# Substitutions in a minibinder against a chytrid glutaredoxin domain

The target is a glutaredoxin domain-containing protein from Chytridiomycota incertae sedis.

Target sequence: MASAEVQKIVKDLINSNKVVVFSKSYCPYCKATKQLLTSLKIQFALLELDQVSNGSSIQDYIEELTGQRTVPNTFINGKSIGGNDKLQALNSSGQLTKLLQD

The site centres on the target's K24–Y29 stretch, which runs from a loop into a helix. Around it lie helical K31, A32, Q35, N84, D85 and Q88, and loop residues D50, Q51, T70, V71, P72 and G83.

The binder has 88 residues and meets the site mainly through helices 1 and 4.

Starting sequence: DEEEEEPTEEEKELLRQAYEYVSERILADNGEEVARRSLRYAIRILGRLGSRYRSIIRKIREAENIQEALNYFFDFFMARVMPEEFAQ

All structures and binding effects described here are computational predictions, not measurements. Each trial modifies the incumbent, the best design so far, and is compared with it. Residues belong to the binder unless assigned to the target.

## The surface around target P28 and T70

Trial 1, L27I/A35L/Q67R/E68R, is far inferior by the score. In the starting design, L27 rests against target P28 and K31, A35 grazes target Y29, and Q67 and E68 lie against target T70. The variant has no reliably predicted binding mode. Added bulk or positive charge could be responsible, but the effects cannot be separated.

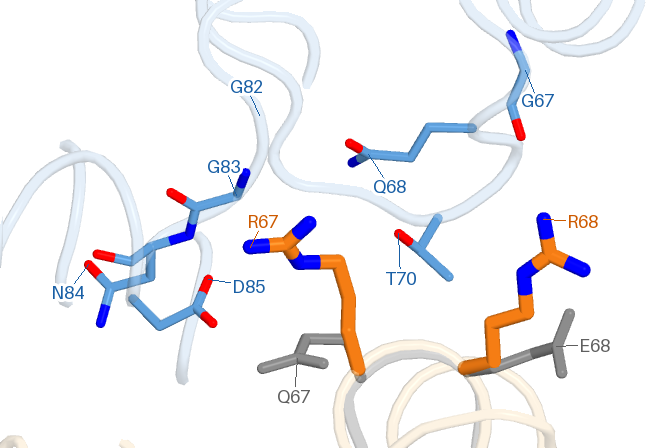
Q67R and E68R, overlaid on the earlier pose near target T70, N84 and D85, with old side chains gray, new ones orange and target residues blue. Only one of the repeated predictions is pictured each time, with dashes for its possible hydrogen bonds; some don't hold up in repeat predictions, and the text doesn't count them.

In trial 2, N30M/F74W scores far below the incumbent. Loop residue N30 hydrogen-bonds to target Y29, N84 and Q88, while F74 in helix 4 covers target Y26, C27 and P28. Methionine lacks asparagine's amide and tryptophan needs more room than phenylalanine; either might explain why the complex becomes uncertain.

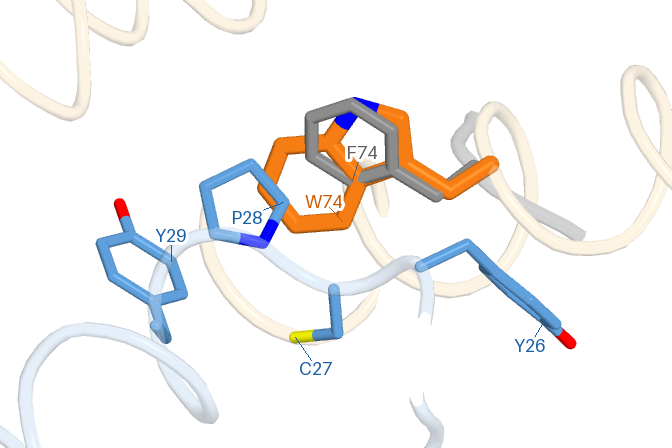
F74W beside target Y26, C27, P28 and Y29.

F74E alone, in trial 3, is also far inferior. No dependable pose remains. The target's Y26–P28 patch is largely nonpolar, so a carboxylate there probably sacrifices ring packing and is costly to strip of water.

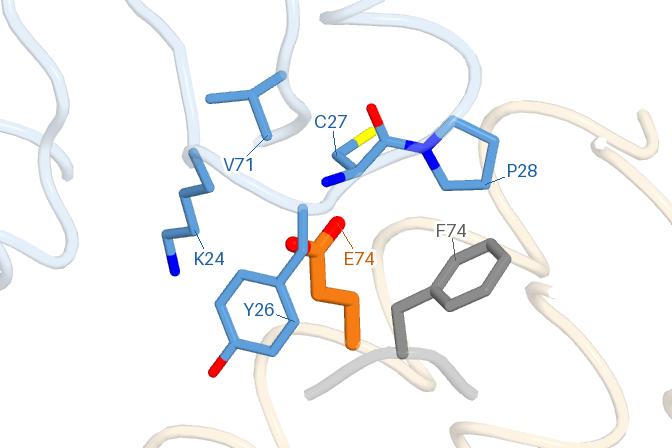
F74E near target Y26, C27 and P28.

## Helix 4 and outlying positions

Trial 4, Q67E/M82A, is superior by the score and becomes the incumbent. Where Q67 touches only target T70, E67 also reaches target Y29, although it sits near the like-charged target D85. Position 82 has no persistent contact before or after. The added packing is a plausible cause, but neither substitution is tested alone.

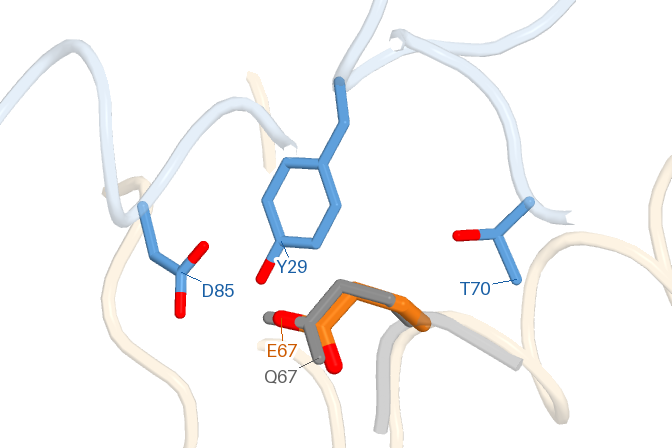
Q67E with target Y29, T70 and D85.

With E67W/D75V, trial 5 is far inferior. The pair puts a bulky ring against target Y29 and T70 and removes D75, which forms a salt bridge with target K24 and a hydrogen bond with target Y26. Valine can supply neither bond, and the variant cannot be placed with confidence.

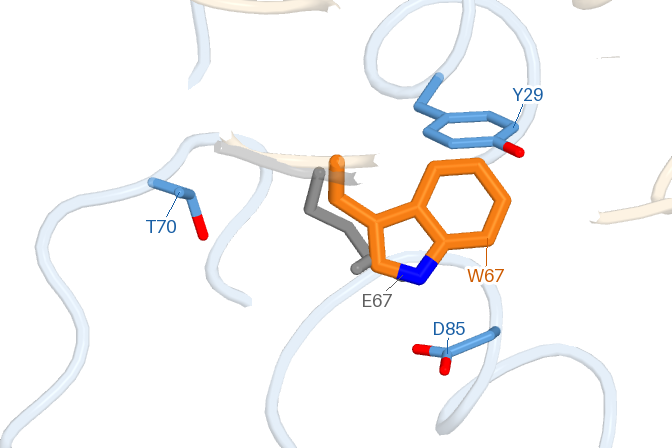
E67W overlaid on the earlier pose near target Y29, T70 and D85.

E10Y leaves the score essentially unchanged in trial 6 and is not retained. Neither side chain at this helix 1 position engages the target consistently.

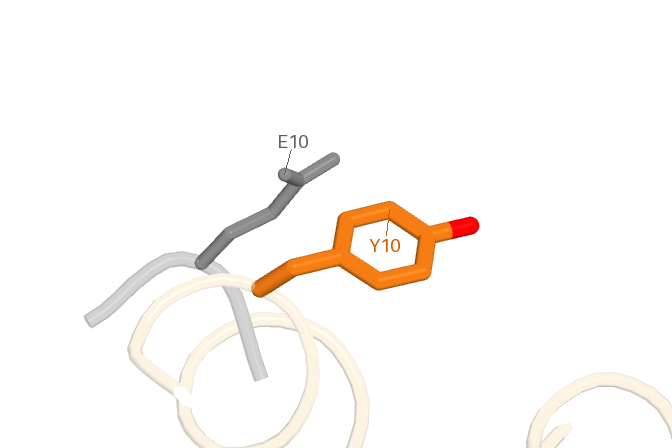
E10Y, with no target residue close enough to draw.

Trial 7, E67K, proves far inferior. Lysine might seem a natural partner for target D85, yet it leaves no trustworthy pose in place of glutamate's packing on target Y29 and T70. Charge pairing with that aspartate is evidently a poor guide here.

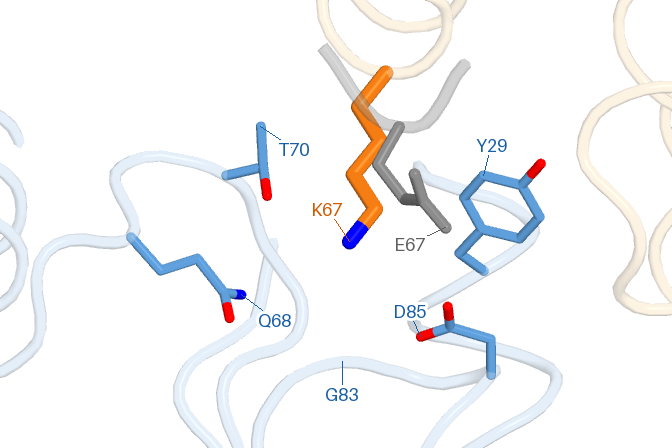
E67K near target Y29, T70 and D85.

In trial 8, N30Q/F74M/D75W/A87S is far inferior by the score. It lengthens the amide facing target N84 and Q88, removes the ring on target Y26–P28 and eliminates the acid paired with target K24; A87 has no stable contact to lose. The binding mode becomes uncertain, and no single substitution can be blamed.

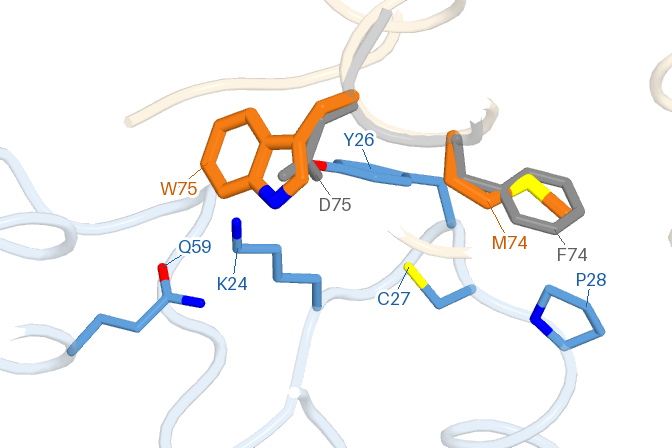
D75W and F74M overlaid on the earlier pose near target K24, Y26, C27 and P28.

Trial 9 introduces D75E/F86P, with a far inferior result. E75 keeps the salt bridge to target K24 but loses the hydrogen bond to target Y26, and P86 gives up phenylalanine's light contact with target S25 and Y26. Meanwhile, E67 trades target T70 for a hydrogen bond to the target N84 backbone. Both substitutions reduce contact with target Y26, which may account for the decline.

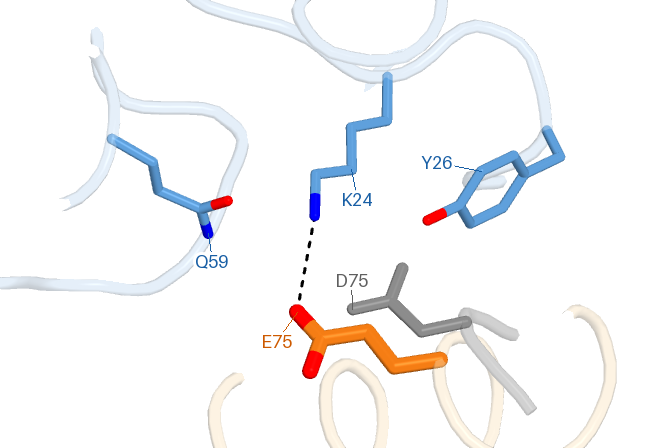
D75E with target K24, Y26 and Q59.

E9A/M78A, in trial 10, is comparable to the incumbent and is set aside. Position 9 stays off the interface, and A78 still touches target Y26, suggesting that methionine's length is dispensable.

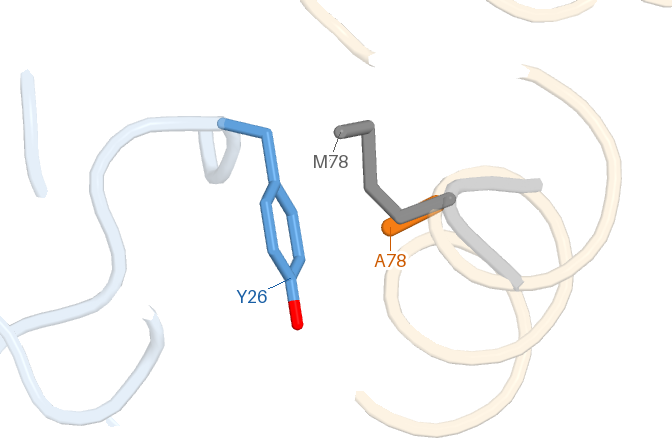
M78A beside target Y26.

## The region around the loop between helices 1 and 2

Trial 11, A35G, is far superior by the score and is carried forward. Both residues at this helix 2 position only graze target Y29, but other contacts shift. N30 now packs against target Y29 and A32, giving up hydrogen bonds to target Y29 and Q88 while keeping the one to target N84. E67 leaves target T70 and bonds to the target N84 backbone. Removing the methyl group may let the binder settle more snugly around target Y29. The E67 shift alone seems insufficient, since it also occurs in trial 9.

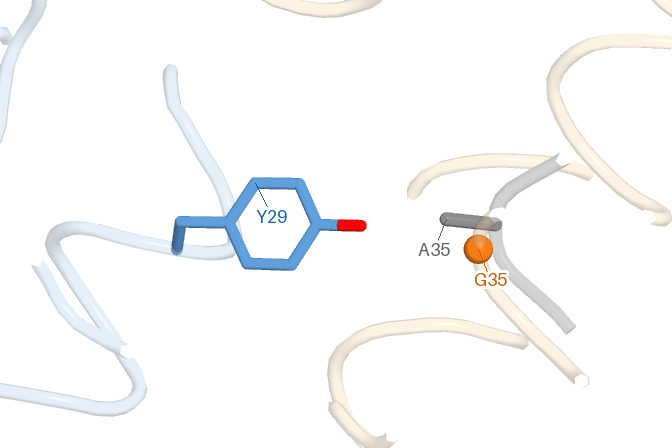
A35G near target Y29.

For I26H/N30I/N71I/A87I, trial 12 returns a far inferior score. Polar histidine replaces the isoleucine on target P28 and Y29, while nonpolar side chains replace the amides bonding to target N84 and the target V71 backbone. Position 87 has no lasting contact beforehand. Any of these polarity mismatches could underlie the lack of a credible pose.

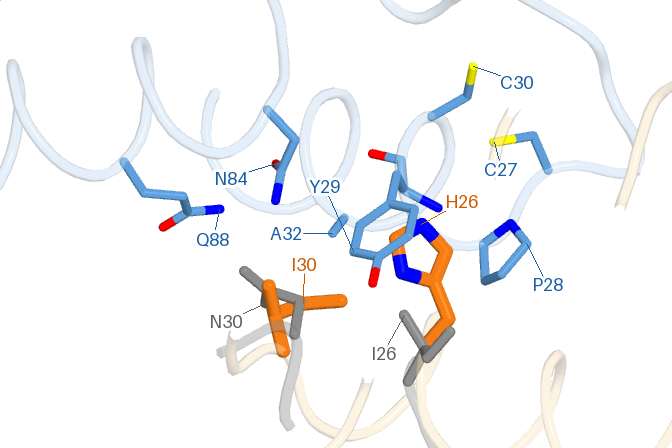
N30I and I26H overlaid on the earlier pose near target P28, Y29, A32 and N84.

N30L, in trial 13, is far inferior as well. Leucine touches target A32 and Q88 but loses the packing on target Y29 and the hydrogen bond to target N84. L27 gains contact with target A32, while E67 stops packing on target D85. Because the two side chains are similar in size, the amide is probably what matters.

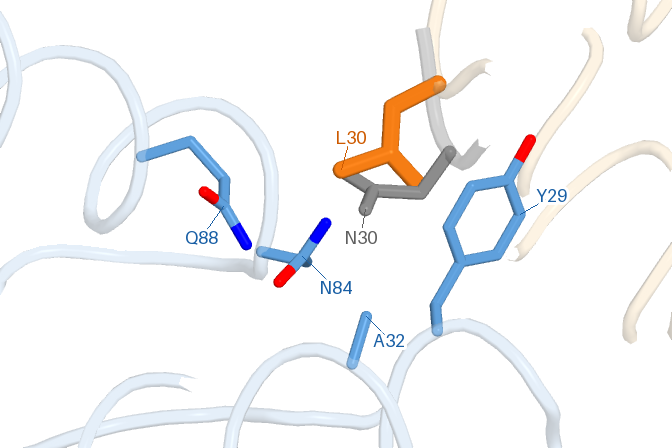
N30L among target Y29, A32, N84 and Q88.

## The helical scaffold and the rim of the site

Trial 14, E11D/S38L, makes no appreciable difference to the score and is not kept. These positions, in helices 1 and 2, lack regular target contacts in either design.

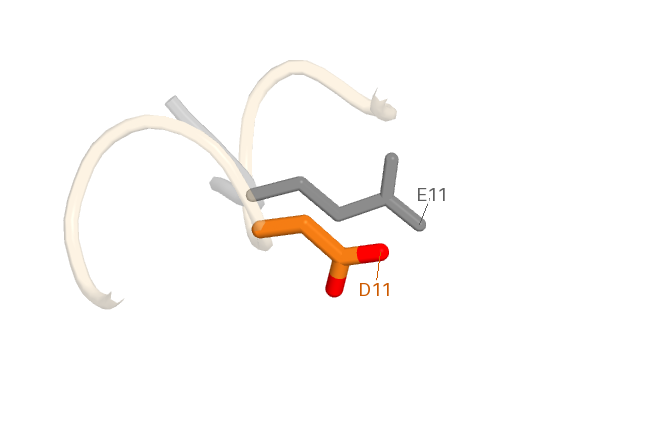
E11D, with no target residue within drawing range.

In trial 15, I56L/N65S scores level with the incumbent, which stays in place. Neither the helix 3 position nor the loop position holds a contact with the target. F74 picks up packing on target C27 without evident benefit.

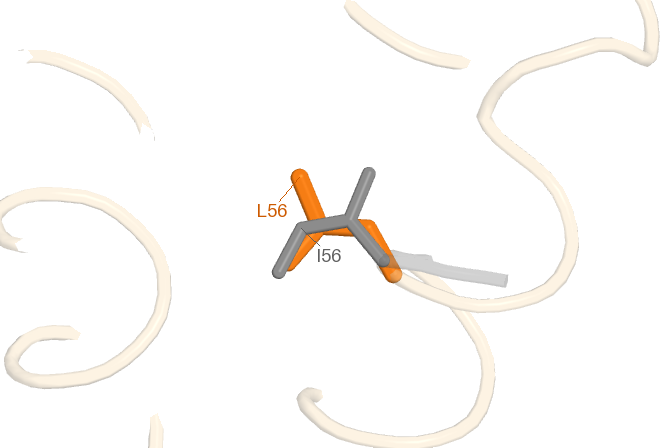
I56L, with no target residue near enough to show.

E67D makes trial 16 far inferior. The incumbent's E67 packs against target Y29, N84 and D85 and hydrogen-bonds to the backbone of the latter two. Aspartate, one methylene shorter, touches target T70 instead and remains near the charge of target D85. N30 also loses its packing on target Y29 and A32, though it regains the bond to target Q88. Glutamate's reach probably allows backbone bonds that offset the repulsion.

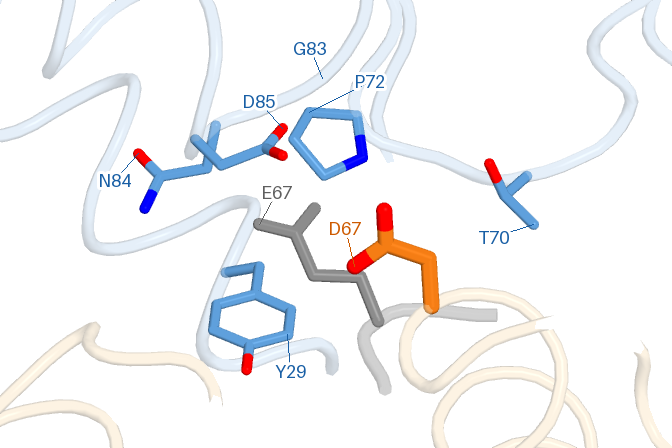
E67D near target Y29, T70, N84 and D85.

Trial 17, L14E/I45V/R52K/M78A, is superior by the score and replaces the incumbent. Positions 14, 45 and 52 have no sustained target contact, and A78 continues to touch target Y26. Elsewhere, Y19 adds packing on target Y26, and A87 forms a backbone-to-backbone hydrogen bond with target D50. These contacts may explain the gain, but no substitution can be singled out; M78A brings no benefit alongside E9A in trial 10.

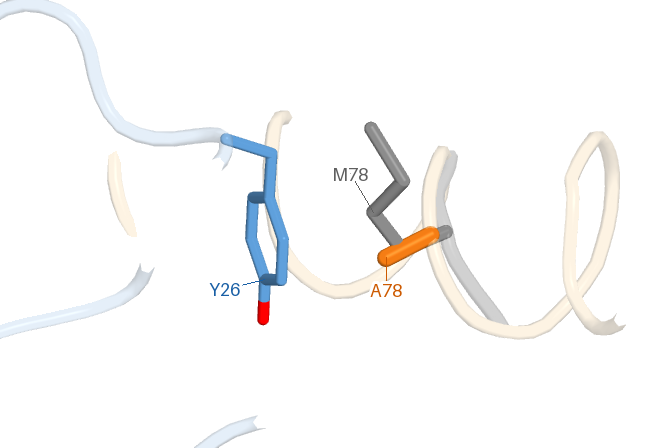
M78A next to target Y26.

## The resulting interface

The best design overall comes from trial 17 and carries L14E/A35G/I45V/R52K/Q67E/M78A/M82A. It is far superior to the start by the score, and its interface is predicted with confidence.

Final sequence: DEEEEEPTEEEKEELRQAYEYVSERILADNGEEVGRRSLRYAIRVLGRLGSKYRSIIRKIREAENIEEALNYFFDFFAARVAPEEFAQ

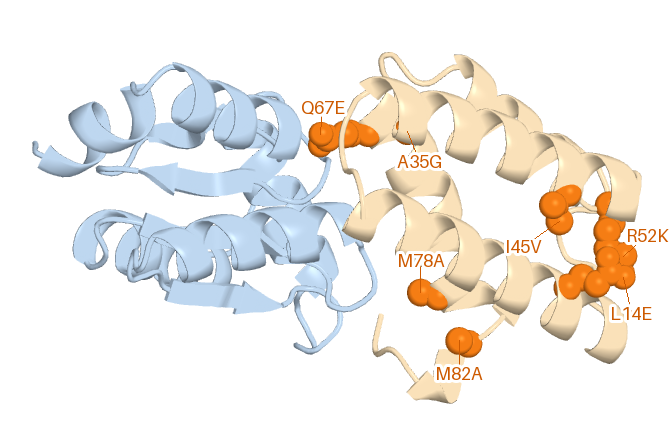
The final complex, with the target pale blue, the binder pale orange and side chains that differ from the start as orange spheres.

The predictions favor nonpolar cover over target Y26, P28 and Y29, centred on phenylalanine at position 74 and supported by Y19, I26, L27 and L70. Alanine suffices at position 78. Glycine is preferred to alanine at position 35, apparently because it leaves room near target Y29.

Around this core, the favored polar residues are asparagine at 30 for target N84, and glutamate at 67 for the backbone of target N84 and D85. D75 links target K24 and Y26, and N71 bonds to the target V71 backbone, although these two are only ever changed alongside other positions.

The predictions argue against glutamate at 74, leucine at 30, and lysine or aspartate at 67, each of which scores far lower on its own. At position 67, this target appears to need the right length as much as the right charge.